# Binding a Methylococcales plasmid stabilization protein, one edit at a time

How does a small protein grip a surface where greasy and charged side chains sit side by side? The target, a plasmid stabilization system protein from Methylococcales, offers a helical patch with leucines and alanines among lysines, a histidine and a glutamate, next to a stretch of strand. Covering its nonpolar groups risks stripping water from their charged neighbours.

Target sequence: MYRVIYRKTAAKALLKMPHRAAEQFKEAFEQMAINDEDGLDIKKLEGREGFRLRIGGYRAIYLKLNDVLIIEVLKVGSRGDIYK

Starting design, a 94-residue minibinder: MSLGSKERKEYLKKLEKLKKEKRKPLMKQLDEVAEDVIKEKGLKSKEQFRRLKFIKDLFVKTYIDGEDSEKVVHKSKEDFRKLALEFIEEGISQ

Predicted starting complex, target first:
Amino acid sequence: MYRVIYRKTAAKALLKMPHRAAEQFKEAFEQMAINDEDGLDIKKLEGREGFRLRIGGYRAIYLKLNDVLIIEVLKVGSRGDIYK
Amino acid sequence: MSLGSKERKEYLKKLEKLKKEKRKPLMKQLDEVAEDVIKEKGLKSKEQFRRLKFIKDLFVKTYIDGEDSEKVVHKSKEDFRKLALEFIEEGISQ
């Protein structure tokens, strides 16, 4: 239903992290794409558009663009680095 | 003045159809590159194949679906090959 796309920086971060964590992010976004957020640790960002998905020690920042049915993953990183 | 909602949706639908038609031949080309990487690096395990598939899927969603696909299609085989060779071993659980 939604298409998932990644910014280059987010994709590079996923390629550098442990494979299981990276696959968990991919699976989570594919679940979101079919409007299923069950079990996902999501918070709406304060002061900006978008959401944060948390998996273990990692976070992803993304937009959910309902008018074009796109989930755009903006950043992926550790807790301390994600907001830089 | 922006286009009306209906005209914008029809334009986006036309673009999506064109991307779909180009996507199948490109996917086959990327699969051929993946087979070459398998041979070159001697990949044998299910975990290695899953990693290569992950790299390919991520490449598509980053560089094909997320950018000007017309420009990227001309270089996609080379760019994917480089990415796969760089990251096939990186991030493997150690």

All structures and outcomes here come from computation, and none is measured. Each variant makes one edit to the binder and is compared with the best design so far.

Variant 1. Binder E67 sits in a loop and only grazes target K8. Will E67P let the binder engage the target more strongly in the model? Prediction: yes, more strongly, and the edit is carried forward. P67 lightly touches target I5 and E72. Binder R8 gains a salt bridge to target D67, while binder R50 loses its packing and salt bridge with target E23. Proline restricts the backbone, so it may hold the loop in a shape that suits the target's strands.

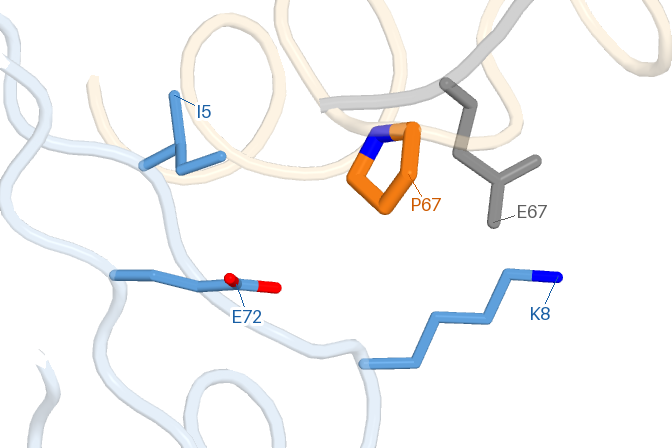
E67P near target I5, K8 and E72, with the old side chain in gray, the new one in orange and target residues in blue. Dashes in these pictures mark polar contacts in a single prediction; some don't hold up in repeat predictions, and the text doesn't count them.

Variant 2. Binder L58, in helix 2, nestles against target Y6, A11, L14 and L15. L58Y: keep or toss? Prediction: toss; binding worsens sharply. The model finds no reliable placement for the binder. A large ring with a polar hydroxyl probably fits poorly in this nonpolar hollow.

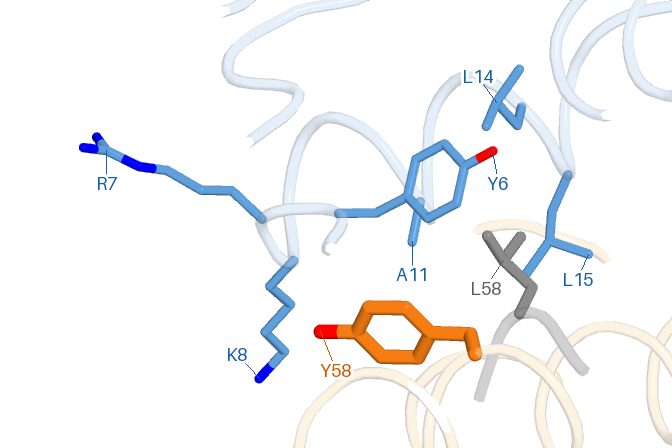
L58Y among target Y6, A11, L14 and L15.

Variant 3. Binder D57, in helix 2, lies against target K26 and forms a salt bridge with it. Does D57R make a better or a worse binder in the model? Prediction: a better binder, so D57R joins E67P in the best design so far. R57 puts a positive charge near target K26, which cannot by itself explain the gain. The binder also shifts: its I55 now meets target L15, and its P67 settles against target I5 and Y6. Binder R8 loses its salt bridge to target D67, and binder R8 and L12 leave target V68. The new packing may outweigh these losses.

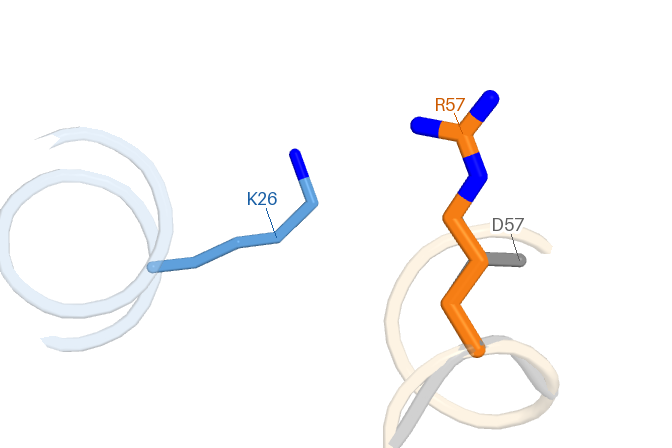
D57R beside target K26.

Variant 4. Binder L58 still touches target Y6, A11, L14 and L15. In which bin does the model put L58I: stronger binder, weaker binder or no change? Prediction: essentially no change, and leucine stays. I58 keeps target Y6 and A11 but gives up L14 and L15, suggesting that an aliphatic side chain of this size can serve without reaching both leucines.

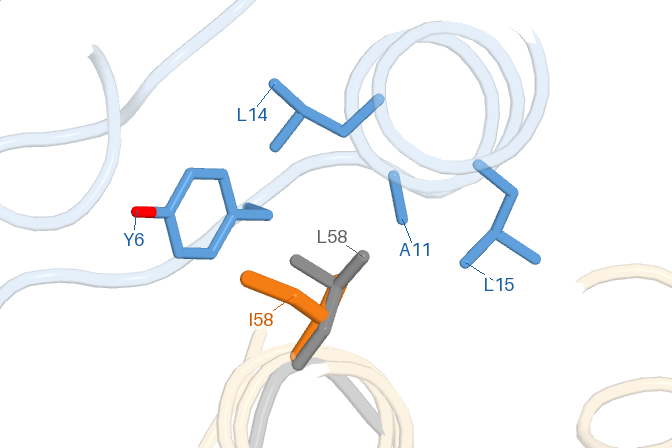
L58I with target Y6, A11, L14 and L15.

Variant 5. Binder F87, in helix 4, rests on target A11, K12 and L15. What does F87Y do to predicted binding? Prediction: it weakens binding greatly. Y87 retains only target L15, and binder E90 stops packing against target K12 and L15. Binder D68 gains a hydrogen bond to the backbone of target K8, but binder K71 brings a like charge near that lysine. The added hydroxyl seems hard to accommodate in this snug contact.

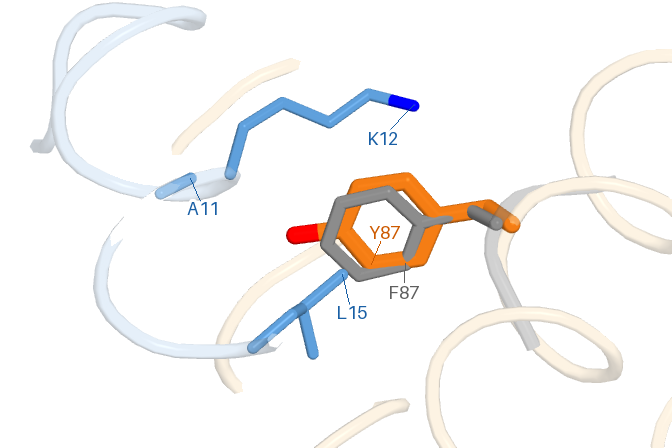
F87Y next to target A11, K12 and L15.

Variant 6. Binder K61, in helix 2, leans on target Y6, and their backbones share a hydrogen bond. Will K61Y give a stronger modelled grip on the target? Prediction: no, a much weaker one. Y61 keeps both interactions, adds packing with target V4 and hydrogen-bonds to target E30. Elsewhere, binder R51 loses its hydrogen bond to target H19. That loss or the missing positive charge may matter, but the local contacts do not explain the drop.

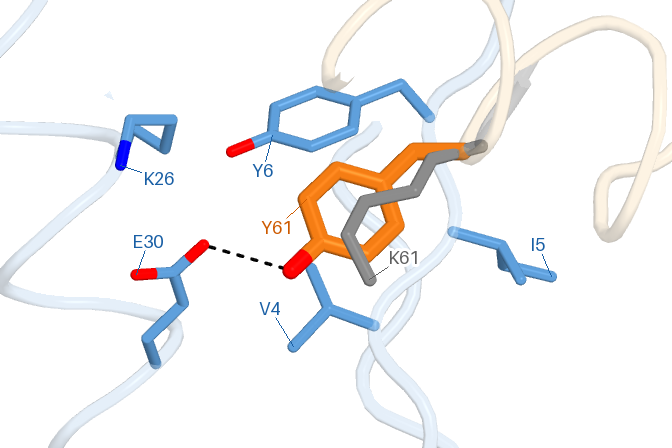
K61Y with target V4, I5, Y6, K26 and E30.

Variant 7. Binder K75 lies in a loop and has no lasting contact with the target. K75M: keep or toss? Prediction: either, since binding is about the same; the design retains lysine. M75 also makes no lasting contact, which is probably why exchanging a charged side chain for a nonpolar one matters little.

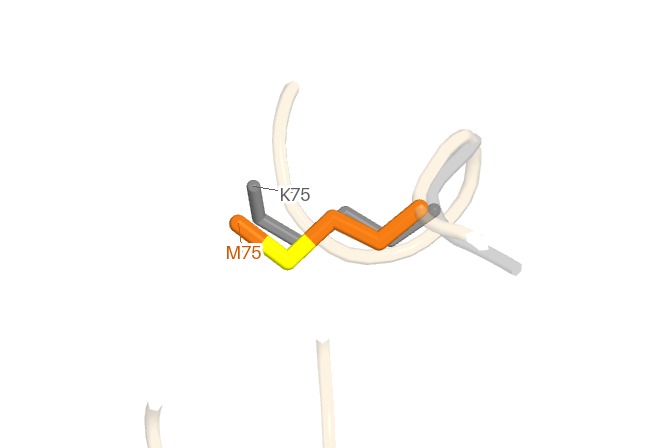
K75M, with no target residue near enough to draw.

Variant 8. Binder K61 meets target Y6 through both packing and a backbone hydrogen bond. Would you expect K61L to make a better or a worse binder? Prediction: a far worse binder. L61 preserves both interactions, but contacts change elsewhere. Binder F87 leaves target A11, binder E90 loses packing with target K12, and binder R8 and L12 pick up target L65 and I70, respectively. A nonpolar contact with target Y6 is apparently only part of what lysine supplies.

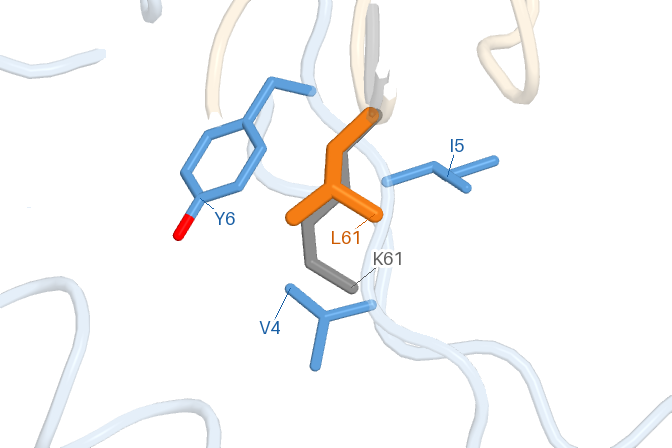
K61L alongside target V4, I5 and Y6.

Variant 9. Binder F54, in helix 2, lies across target A22, E23 and K26. Where does the model sort F54Y: stronger, weaker or unchanged? Prediction: a much weaker binder. Y54 holds target A22 and K26 but loses E23, and binder E90 no longer packs against target K12 and L15. Fitting in the hydroxyl may displace the ring and disturb the wider interface.

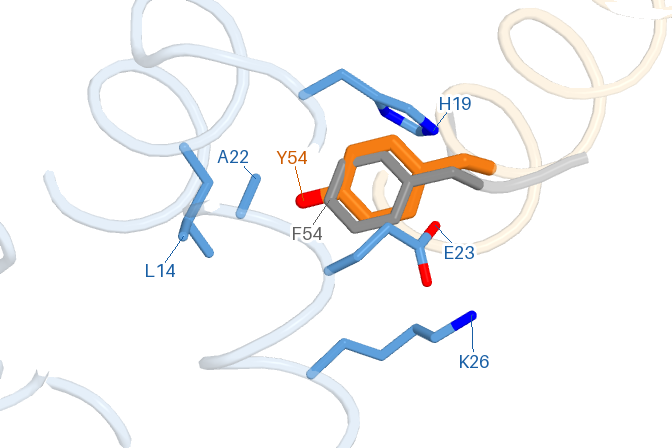
F54Y near target H19, A22, E23 and K26.

Variant 10. Binder P67 now tucks its loop against target I5, Y6 and R7. What does P67E, which restores the starting residue, do to computed binding? Prediction: it weakens binding severely. E67 finds no stable partner on the target, and the binder sits in a different orientation. As variant 1 suggests, proline's stiffness, its compact ring or both seem to help seat the loop.

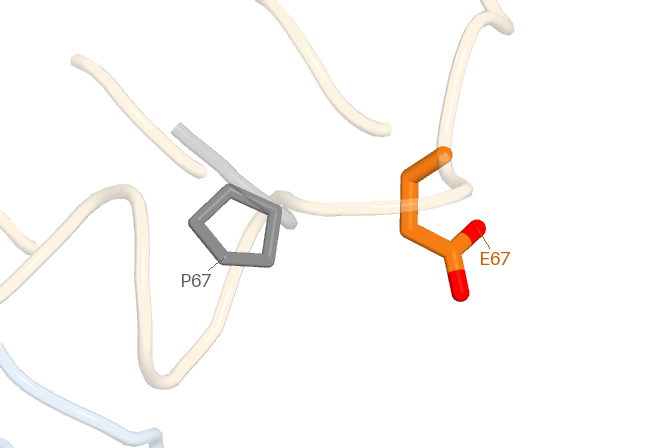
P67E, with the old binder laid onto the new pose and no target residue close enough to draw.

Variant 11. Binder Y63, in helix 2, lies against target K8. Will Y63D let the modelled binder hold on more strongly? Prediction: no, far less strongly. No dependable bound structure emerges. Although aspartate could in principle pair with lysine, it lacks the broad ring that probably covers the lysine's hydrocarbon stem.

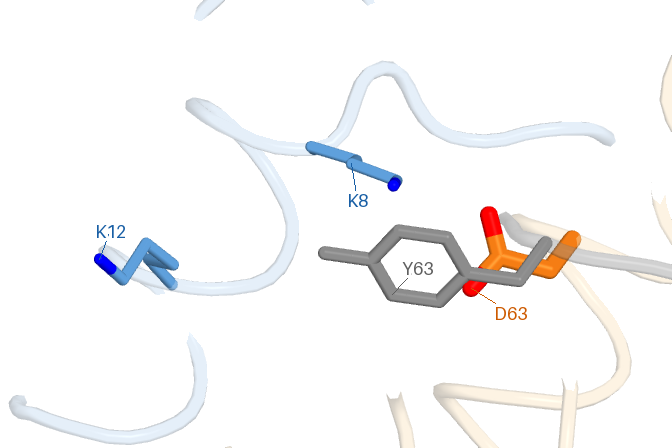
Y63D with target K8 and K12.

Variant 12. Binder L58 spans target Y6, A11, L14 and L15. L58A: keep or toss? Prediction: toss; binding worsens greatly. A58 reaches only target Y6, and binder E90 loses target L15. Taken with the tyrosine and isoleucine variants, this suggests a hollow sized for a medium aliphatic side chain, which a methyl group leaves underfilled.

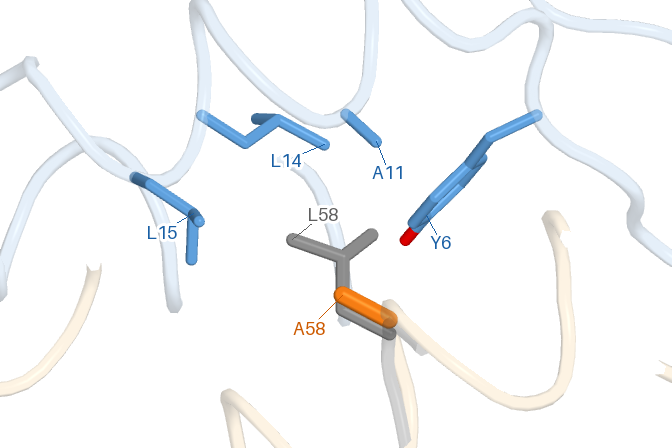
L58A among target Y6, A11, L14 and L15.

Variant 13. The ring of binder F54 covers target A22, E23 and K26. Is F54Q expected to give a better or a worse binder? Prediction: a much worse binder. Q54 trades that packing for a hydrogen bond to target E23, and binder T62 loses target K8. Both substitutions here add polarity, so the patch appears to prefer a nonpolar ring despite its charged residues.

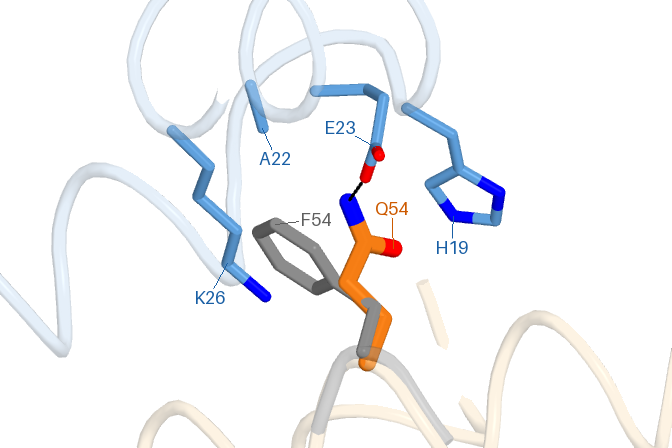
F54Q beside target H19, A22, E23 and K26.

Variant 14. Binder K61 rests against target Y6, with their backbones hydrogen-bonded. Which bin do you predict for K61A: stronger binder, weaker binder or no change? Prediction: a far weaker binder. Even alanine keeps both interactions. However, binder I55 loses target L15 and binder P67 loses target Y6 and R7, while binder R8 and L12 gain contacts around target L65, V68 and I70. Lysine may help set how the whole binder sits.

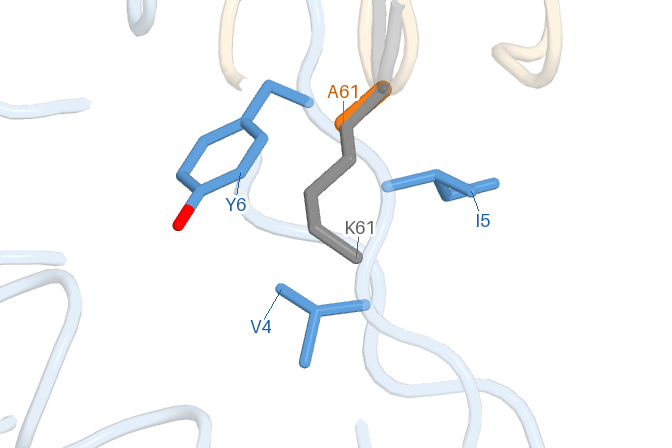
K61A next to target V4, I5 and Y6.

Variant 15. Binder F87 presses on target A11, K12 and L15. What does F87V do to modelled binding? Prediction: it weakens binding sharply. V87 only brushes target L15. Binder E90 also loses its packing with target K12 and L15 and its salt bridge to that lysine. Valine is nonpolar but probably too short to span the gap from helix 4.

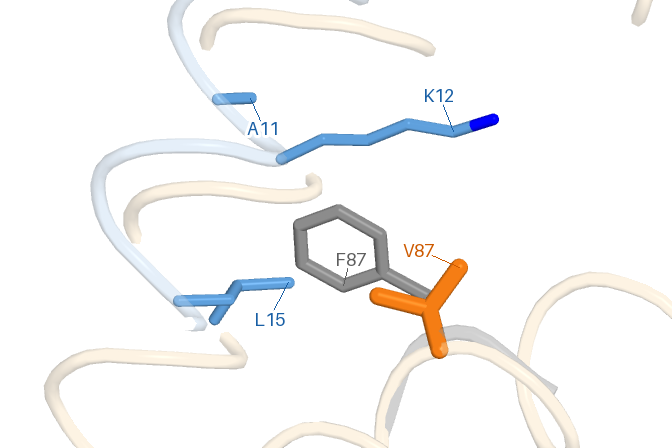
F87V with target A11, K12 and L15.

Variant 16. Binder R51, in helix 2, lies against target H19 and hydrogen-bonds both to it and to the backbone of target L15. Will R51A strengthen the computed engagement? Prediction: no, it becomes much weaker. A51 scarcely reaches target H19. New hydrogen bonds, from binder D68 to the backbone of target K8 and from the backbone of binder G91 to target H19, apparently cannot replace those of the long arginine.

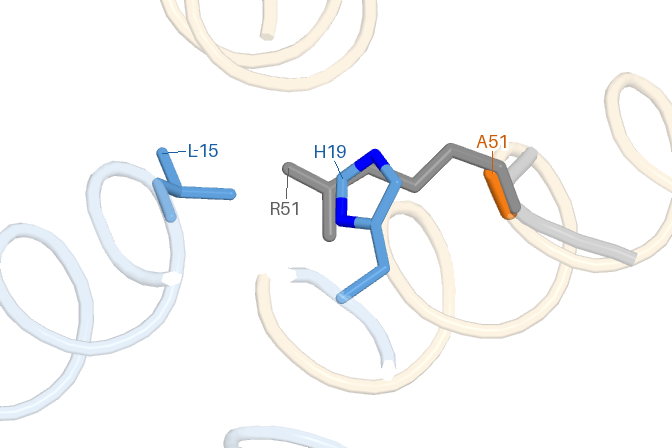
R51A near target L15 and H19.

Variant 17. Binder K61 has target Y6 as its partner for packing and backbone hydrogen bonding. K61I: keep or toss? Prediction: toss; binding worsens severely. The binder cannot be placed with confidence. Isoleucine's branching near the backbone may add strain, but every replacement tried here also removes a positive charge and a flexible chain, a plausible common cause that the contacts do not establish.

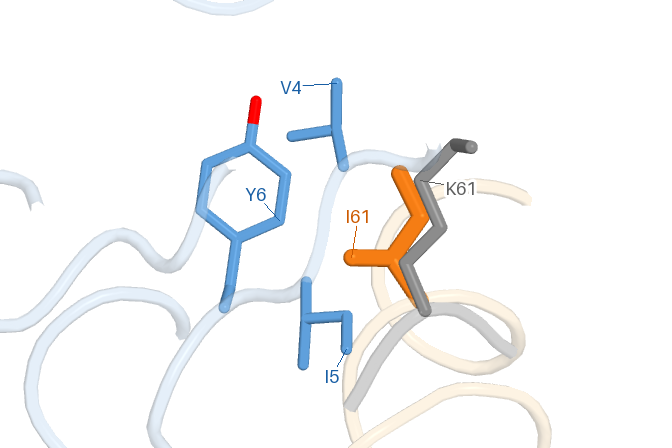
K61I with target V4, I5 and Y6.

Variant 18. Binder D65, at the end of helix 2, hydrogen-bonds through its backbone to target R3. Does the model make D65W a better or a worse binder? Prediction: a far worse binder. There is no trustworthy bound structure to inspect. Tryptophan may crowd the helix end, or the lost negative charge may have complemented the target's arginine.

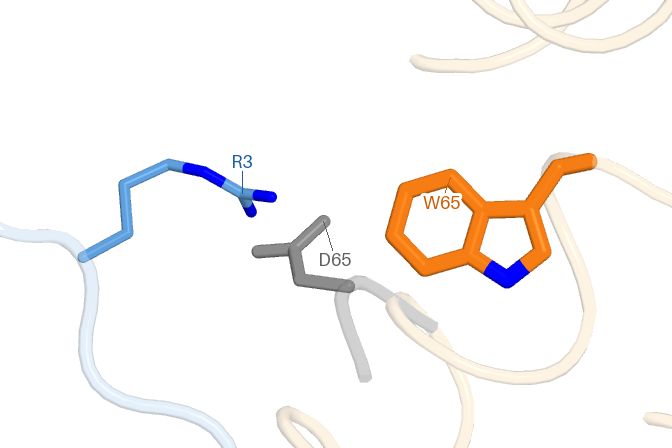
D65W near target R3, with the variant laid onto the earlier design's pose.

Variant 19. Binder T62, in helix 2, fits against target K8 and A11. How does the model class T62E: stronger binder, weaker binder or no change? Prediction: a much weaker binder. Its position on the target is left uncertain. Glutamate probably brings too much length and charge into the close space by target A11, even with lysines nearby.

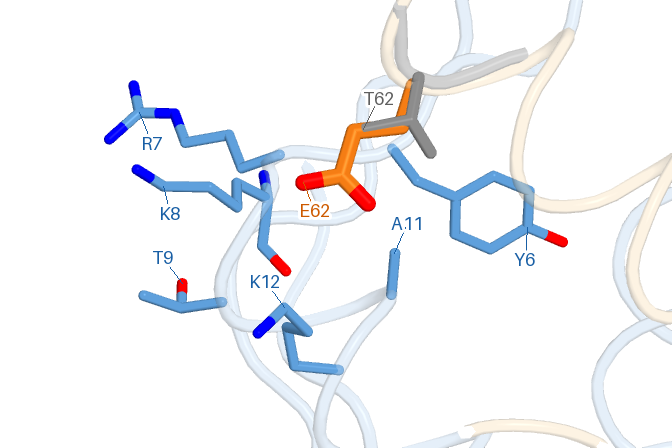
T62E near target Y6, K8, A11 and K12, with the variant laid onto the earlier design's pose.

The best design overall is variant 3, which carries E67P and D57R and is predicted to bind far better than the start, with a confidently modelled interface.

Final sequence: MSLGSKERKEYLKKLEKLKKEKRKPLMKQLDEVAEDVIKEKGLKSKEQFRRLKFIKRLFVKTYIDGPDSEKVVHKSKEDFRKLALEFIEEGISQ

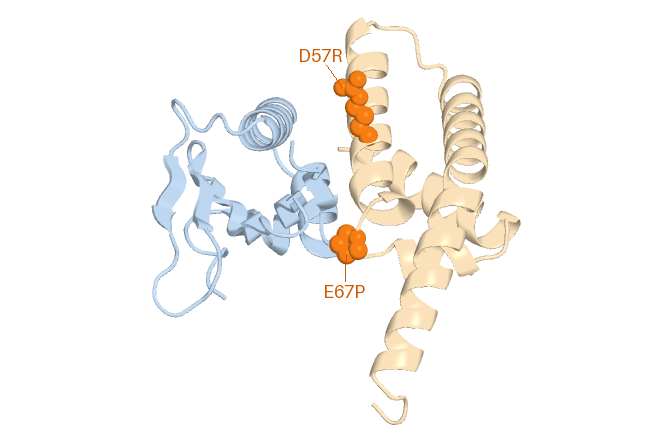
The whole final complex, with the target in pale blue, the binder in pale orange and the side chains changed by E67P and D57R as orange spheres.

What does this target want from a binder? The predictions favor closely fitted nonpolar side chains on its helical face. These are leucine or isoleucine at binder position 58 against target Y6 and A11, phenylalanine at 54 across target A22, E23 and K26, and phenylalanine at 87 over target A11, K12 and L15. Around that core, they favor binder R51 for hydrogen bonds to target H19 and the L15 backbone, binder K61 beside target Y6, and binder P67 against target I5, Y6 and R7. They also favor keeping the binder's compact T62, aromatic Y63 and small, acidic D65, although each is compared with only one alternative. Arginine is preferred to aspartate at binder position 57, possibly through the way the binder sits.

The predictions argue against adding a hydroxyl to either phenylalanine, shrinking binder residues 51, 54, 58 or 87, replacing K61, and putting a bulky ring at 58 or 65. They also disfavor acidic side chains at binder positions 62, 63 and 67: although this site is rich in positive charge, fit appears to count for more at these positions than an opposite charge does.